# Nanobody mutations against a Synechococcus HI0074 family protein

Target, a nucleotidyltransferase substrate-binding (HI0074 family) protein: MAESDVRWLQRLENYGRALGTLERAIQLAQTRALSELEQQGLIQAFEFTHELSWLLLKDFLVNQGVSGISGSRDAVREAVVRELLPAGTETTWMAMIRSRNLTSHSYNPAIAREIADLIVSQSIDALQALQQELQRRAAPPC

Starting nanobody: QVQLVESGGGLVQAGGSLRLSCAASGSLSSSAVIGWYRQAPGKQRELVAAITLLGLADYADSVKGRFTLSRDNAKNTVYLQMNSLKPEDTAVYYCNVNDKKIYWGQGTQVTVSS

A model of the two together, with the target as the first chain:
């Protein structure tokens, strides 16, 4: 197996672990209100998982011969062209980029709560769909 | 079930303005993301702008500073204000909603003459 094939598969495994941590935090948020410390943990898990998601896309696309991926917007655009992501979901990925930028600036409890709600209600679906699609492509042909 | 109705397209001279409307019928969740796409002849459909119900808006680089998204909560309507229009903005503009499912409008033609 070529070294490039192994890299995106290893990244997919790391992405799955990050996504699992985020999923556990979301499950807690769905049963009760999070403390401010727990909310920060949810946001940090999101930030890490989102970073890995576009790096995973980049590694997969490079394995497919694509060049010129310079950031998450480029990775998402190319992924939709190649049907890794459904057309029309770019809006959710754009919202995730915006959320990440807001959380990296400074702590604001009202903004943090709004971002946490968006993570729980929509961002997680996009992140899970990416995992499922790349797991499908990692599976051997029947 | 969500239906999207776009309006406001038409012919305008370069440098002019248009305001597109996208009215959503049916129920949208608080997590819905509403966007505008465009497709020029012979080109790929591209995202122009998107806004969450929380007010997080972002724009394609090609339209930043010229286009502004806004919404009217009472009418369940999103507006795309397009200023300083250029011939390269000529396209069919599509409203899009991502709310667990993807919904598309039928499109409205915008033509910018030089």
């Amino acid at each position: 197996m070529a070294e490039s094939d192994v890299r995106w598969l290893q990244r997919l495994e790391n992405y799955g672990r990050a996504l699992g941590t985020l999923e556990r935090a979301i499950q807690l948020a769905q049963t009760r209100a999070l403390s401010e410390l727990e909310q920060q943990g949810l946001i940090q898990a999101f930030e890490f998982t989102h970073e890995l998601s576009w790096l995973l896309l980049k590694d997969f696309l490079v394995n497919q011969g694509v060049s010129g991926i310079s950031g998450s917007r480029d990775a998402v655009r190319e992924a939709v062209v190649r049907e890794l992501l459904p057309a029309g979901t770019e809006t959710t990925w754009m919202a995730m980029i915006r959320s990440r930028n807001l959380t990296s600036h400074s702590y604001n409890p009202a903004i943090a709560r709004e971002i946490a709600d968006l993570i729980v209600s929509q961002s997680i679906d996009a992140l899970q769909a990416l995992q499922q699609e790349l797991q499908r492509r990692a599976a051997p042909p029947c | 079930q969500v239906q999207l109705v776009e309006s406001g397209g038409g012919l305008v001279q370069a440098g002019g303005s248009l305001r597109l409307s996208c009215a959503a019928s049916g129920s949208l969740s608080s997590s819905a993301v509403i966007g505008w796409y465009r497709q020029a002849p012979g080109k790929q459909r591209e995202l122009v702008a998107a806004i969450t119900l929380l007010g997080l808006a972002d724009y394609a680089d090609s339209v930043k500073g010229r286009f502004t998204l806004s919404r009217d909560n009472a009418k369940n309507t999103v507006y795309l204000q397009m200023n300083s229009l250029k011939p390269e903005d000529t396209a069919v503009y599509y409203c899009n909603v991502n709310d667990k499912k993807i919904y598309w409008g039928q499109g409205t033609q915008v033509t910018v003459s030089s």

The site is mostly helical, taking in target R73, stretches from T89 to L102 and from A110 to D125, and the loop residues A87 and G88. Initially, the nanobody's framework residues Y37, L47 and W104 lie against the target between G88 and M94, while D58 and K100 form salt bridges with target R73 and D125. Numbering is sequential along each chain, with no antibody scheme.

Nothing here has been tested at the bench: all structures and effects on binding are computed.

## 1. A50K + D58H

This CDR2 pair is predicted to be severely damaging. In the starting design, A50 rests against target T91, and D58 pairs with target R73 and touches M94. The mutant has no reliable pose. Lysine may crowd the space and histidine gives up the negative charge, but their effects cannot be separated.

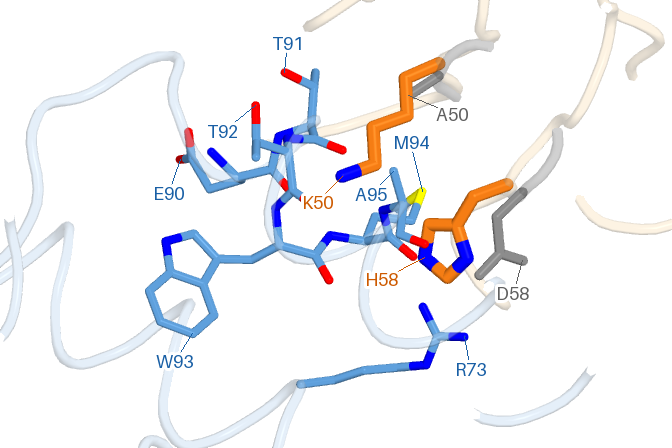
A50K + D58H laid onto the earlier pose near target R73, T91 and M94, with old side chains gray, new ones orange and target residues blue. Dashes in these pictures mark polar contacts in a single prediction; some don't hold up in repeat predictions, and the text doesn't count them.

## 2. S31Q

S31Q gives a poorer predicted binder. In CDR1, S31 sits against target S121 and Q122, hydrogen-bonding to Q122 through its backbone. With glutamine, the model cannot place the nanobody confidently, perhaps because the longer side chain fits badly against this helix.

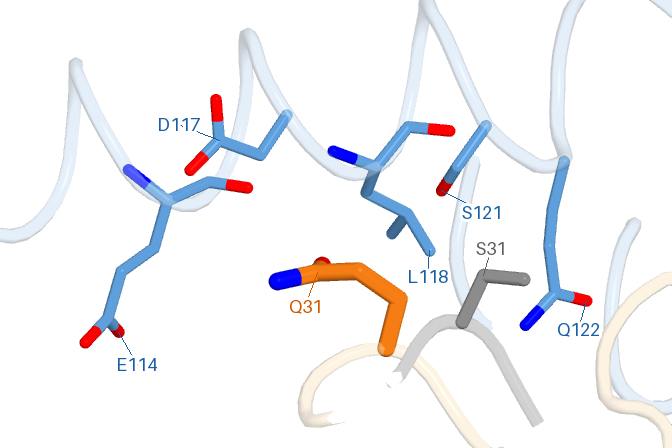
S31Q beside target D117, S121 and Q122.

## 3. N98H + K100Y

Predicted affinity is lower with these CDR3 mutations. N98 hydrogen-bonds to target T92, and K100 pairs with target D125. Tyrosine cannot make that salt bridge and histidine adds bulk, but the mutant's pose is too uncertain to show which matters.

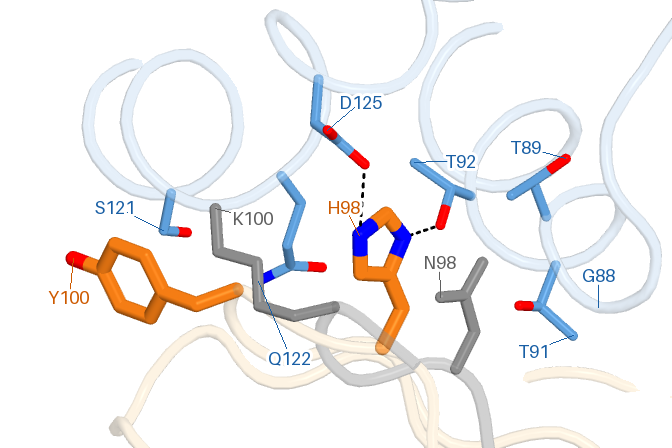
N98H + K100Y near target T92, Q122 and D125.

## 4. S31N + I102P

Together, S31N and I102P are predicted to be damaging. They alter the CDR1 contact with target S121 and Q122 and the CDR3 contact with target G88. No dependable pose emerges, and either could be responsible.

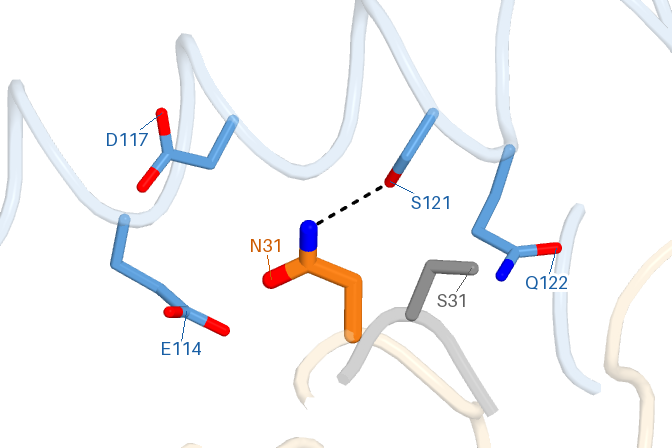
S31N beside target D117, S121 and Q122.

## 5. I102P

Alone, I102P makes a much poorer predicted binder. I102 lies against target G88, and the proline mutant again lacks a clear pose. Glycine leaves the target backbone exposed, and isoleucine may cover it better. Proline may also distort the end of CDR3. The starting sequence remains the working design.

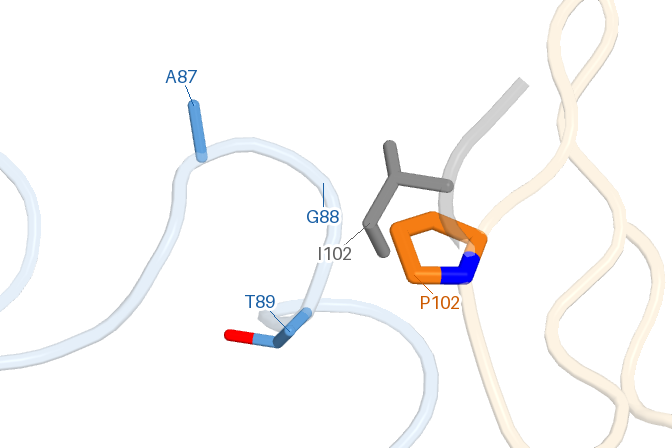
I102P next to target A87, G88 and T89.

## 6. N98P

N98P is predicted to be advantageous and is carried forward. This CDR3 position trades a hydrogen bond to target T92 for contact with target T91. Framework Y37 shifts from packing against T91 to hydrogen-bonding with its side chain and backbone. Binder A50 gains target M94, while S31 loses target S121. Proline may hold the loop in a shape that seats the nanobody better around T91.

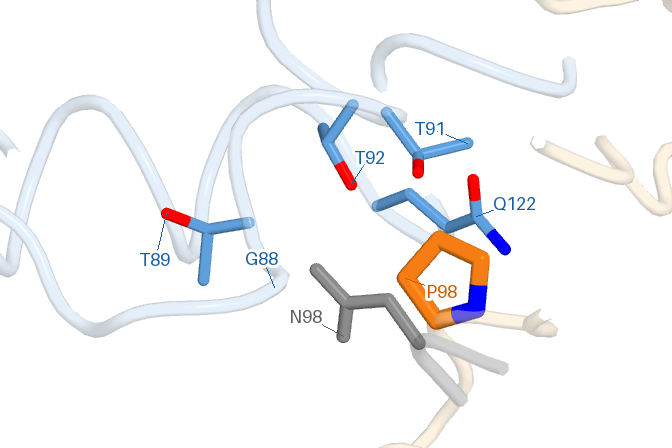
N98P near target T91, T92 and Q122.

## 7. S31T + V33L

Predicted affinity is much higher with this CDR1 pair, which joins the working design. V33 touches target T91, A95 and L118, whereas L33 touches T91, T92 and A95. S31, by now against target D117, becomes a threonine with no consistent contact. Binder I102 gains target T89, while A50 and L56 lose target M94 and L102, respectively.

Leucine may fill the space over the helix better, but the contacts hardly explain so large a gain, and neither mutation is isolated.

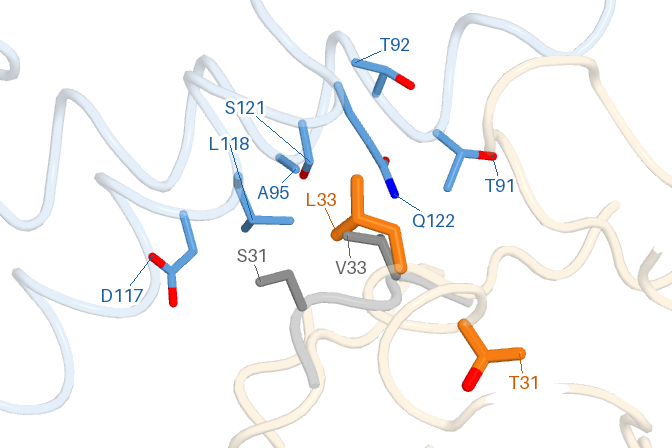
S31T + V33L facing target T91, T92, A95, D117 and Q122.

## 8. A50P + L53Y

This CDR2 pair is predicted to be tolerated, with no clear gain, and is not kept. A50 only grazes target T91 and M94, while P50 sits against both. Position 53 bonds to target E114 through its backbone with either side chain. Binder T31 gains a hydrogen bond to target S121 and D58 loses target M94, so gains and losses may cancel.

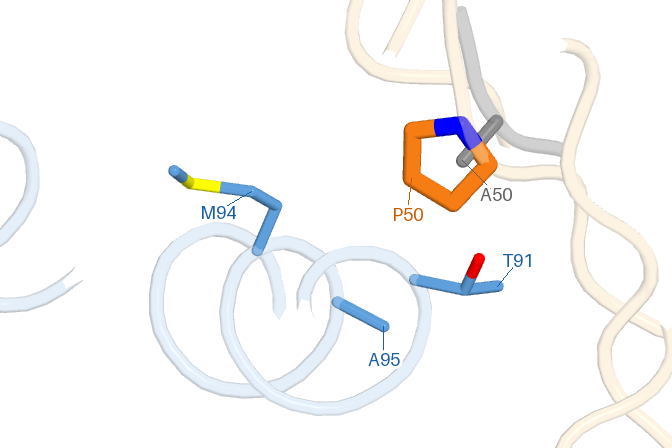
A50P against target T91, M94 and A95.

## 9. I34V

I34V leaves predicted affinity about the same. Both residues at this CDR1 position only brush target T91, which probably explains why losing a carbon matters little. Binder A50 gains contact with target M94, but the working design keeps I34.

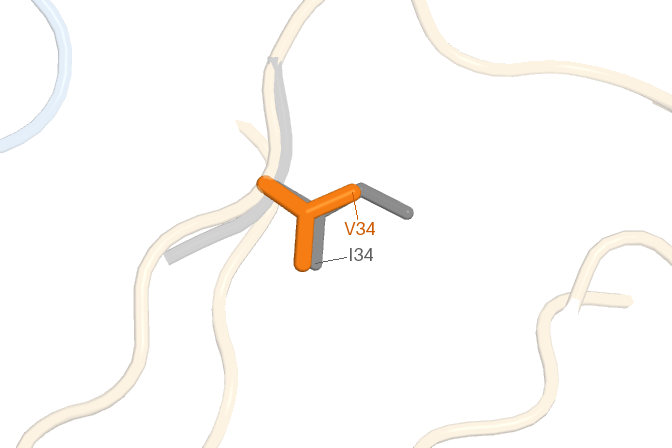
I34V, with no target residue close enough to be drawn.

## 10. A50P + A57T

A50P + A57T produces a better predicted binder, and both CDR2 mutations are adopted. Proline replaces alanine's marginal contact with packing against target T91, M94 and A95. Position 57 keeps its backbone hydrogen bond to target R98. Binder L56 regains target L102, while D58 loses target M94 and I102 loses target T89.

Proline's compact ring plausibly suits this largely nonpolar patch. However, A50P brought no gain alongside L53Y, so T57 may contribute.

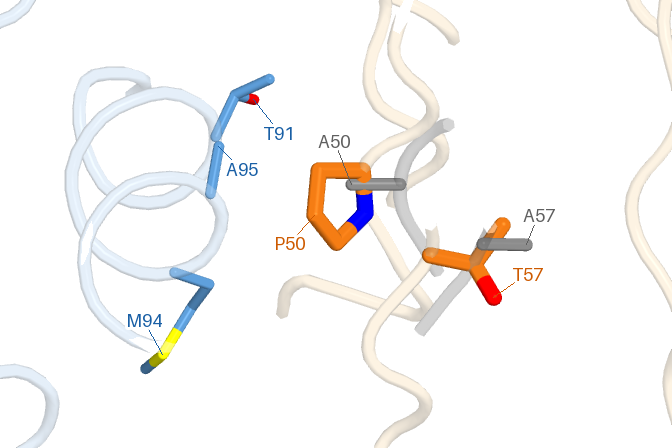
A50P + A57T with target T91, M94 and A95.

## 11. T31S + P50A

Reverting these two positions is predicted to be strongly damaging. In the working design, T31 now touches target D117 and L118 and hydrogen-bonds to Q122. Serine makes only a backbone bond to Q122. A50 gives up proline's hold on target M94 and A95 and scarcely reaches T91. Binder I102 regains target T89, but lost packing at the two mutated positions probably outweighs this.

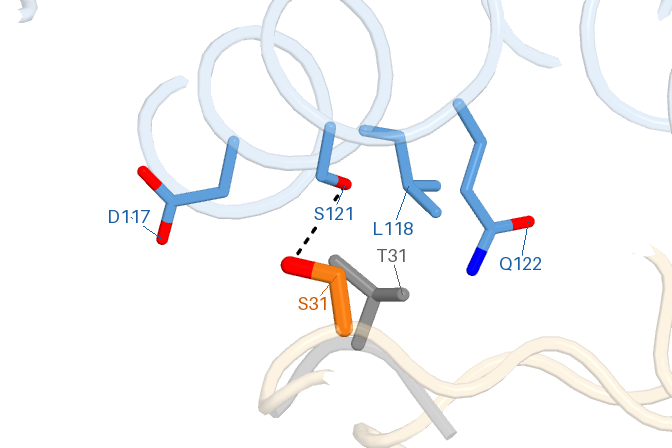
T31S near target D117, L118, S121 and Q122.

## 12. L53Y + I102P

With L53Y + I102P, predicted affinity is lower. Y53 retains the backbone bond to target E114, and P102 still touches target G88. The losses lie elsewhere: binder Y37 loses its packing against G88 and its hydrogen bond to target E90, and K100 loses its salt bridge to target D125. Designs 5 and 8 make proline the likelier cause.

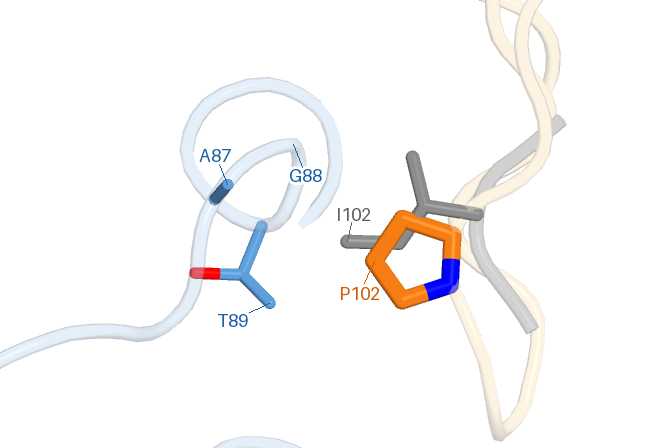
I102P beside target A87, G88 and T89.

## 13. T31S + P98N

This double reversion is a far poorer predicted binder. S31 hydrogen-bonds to target S121 and Q122 but gives up threonine's packing against D117 and L118. N98 bonds to target T92 and Q122 in place of proline's contact with T91. Binder Y37 loses its bonds to T91, and T52 loses target L118. The new polar contacts apparently cannot replace the close fit, although each mutation's share is unknown.

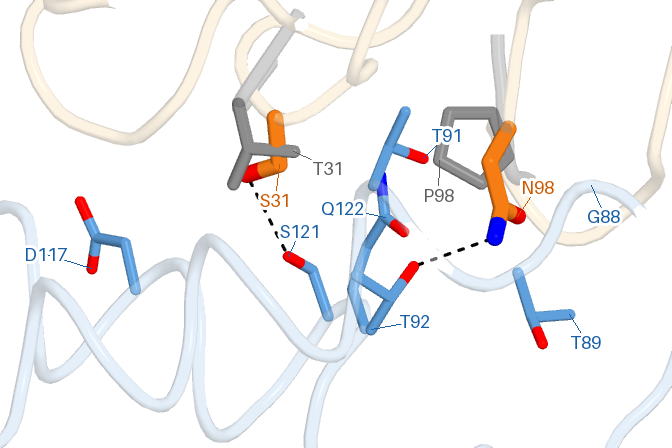
T31S + P98N near target T91, T92, D117, S121 and Q122.

## 14. I34T + T52K

The model predicts much lower affinity for I34T + T52K. I34 has little target contact, while T52 in CDR2 hydrogen-bonds to target E114 and touches L118. The mutant has no trustworthy pose. Lysine may be too long despite the nearby negative charge, or a polar residue at 34 may unsettle the nanobody's core.

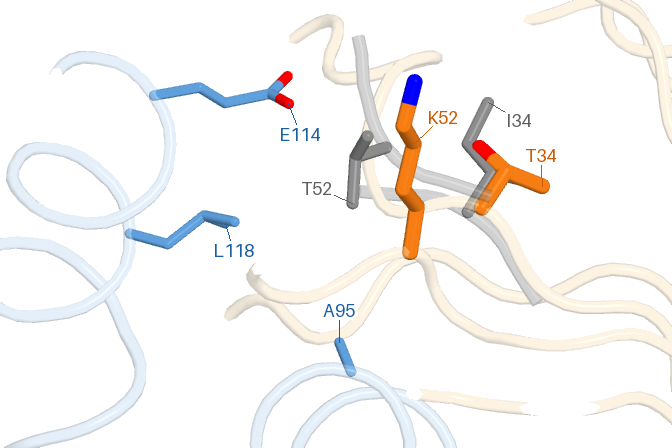
I34T + T52K laid onto the earlier pose near target A95, E114 and L118.

## 15. I102Q

I102Q is predicted to be damaging and is not adopted. Glutamine still reaches target G88, but binder Y37 loses its packing and hydrogen bond with target E90, and L33 loses target Q122. As with proline, touching G88 seems insufficient, and isoleucine's shape may help position the neighboring contacts.

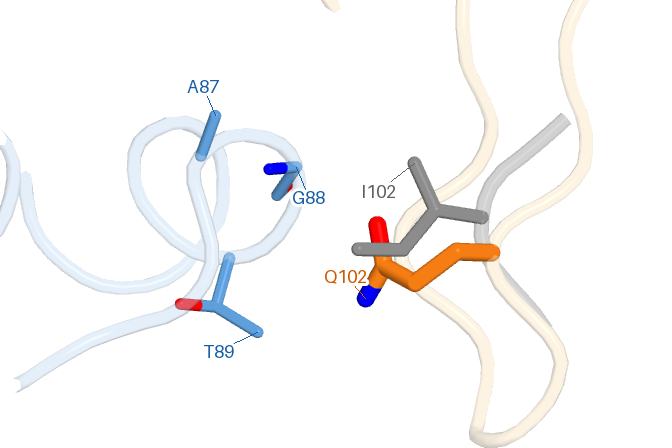
I102Q next to target A87, G88 and T89.

## The resulting nanobody

Design 10 is the best overall. It carries S31T, V33L, A50P, A57T and N98P, has a confidently modelled interface, and is a much better predicted binder than the start.

Final sequence: QVQLVESGGGLVQAGGSLRLSCAASGSLSSTALIGWYRQAPGKQRELVAPITLLGLTDYADSVKGRFTLSRDNAKNTVYLQMNSLKPEDTAVYYCNVPDKKIYWGQGTQVTVSS

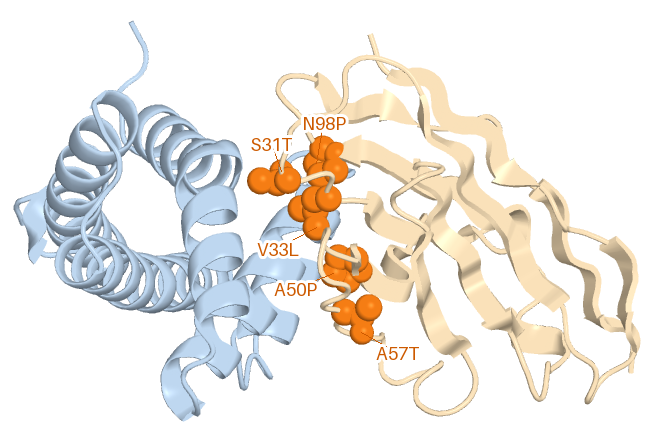
The final complex, with the target pale blue, the nanobody pale orange and the side chains that differ from the start as orange spheres.

## What this target wants

The predictions favor close nonpolar packing around target T91, M94 and A95, supplied by binder L33, L47, P50 and P98. Y37 adds hydrogen bonds to target G88, E90 and T91, while I102 and W104 cover G88.

Along the target's A110–Q122 stretch, the favored design uses threonines at binder positions 31 and 52, which both pack and hydrogen-bond. L54 and L56 add hydrophobic contact around target I111. It also keeps an acid at 58 for target R73 and a base at 100 for target D125, although neither charge was changed alone. Positions 53 and 57 bond through their backbones, so their side-chain needs are less clear. Position 34 tolerates valine.

The predictions argue against glutamine at 31, proline or glutamine at 102, and a return to asparagine at 98. Lysine at 50 or 52 and serine at 31 also look unfavorable, though that evidence comes only from combined mutations.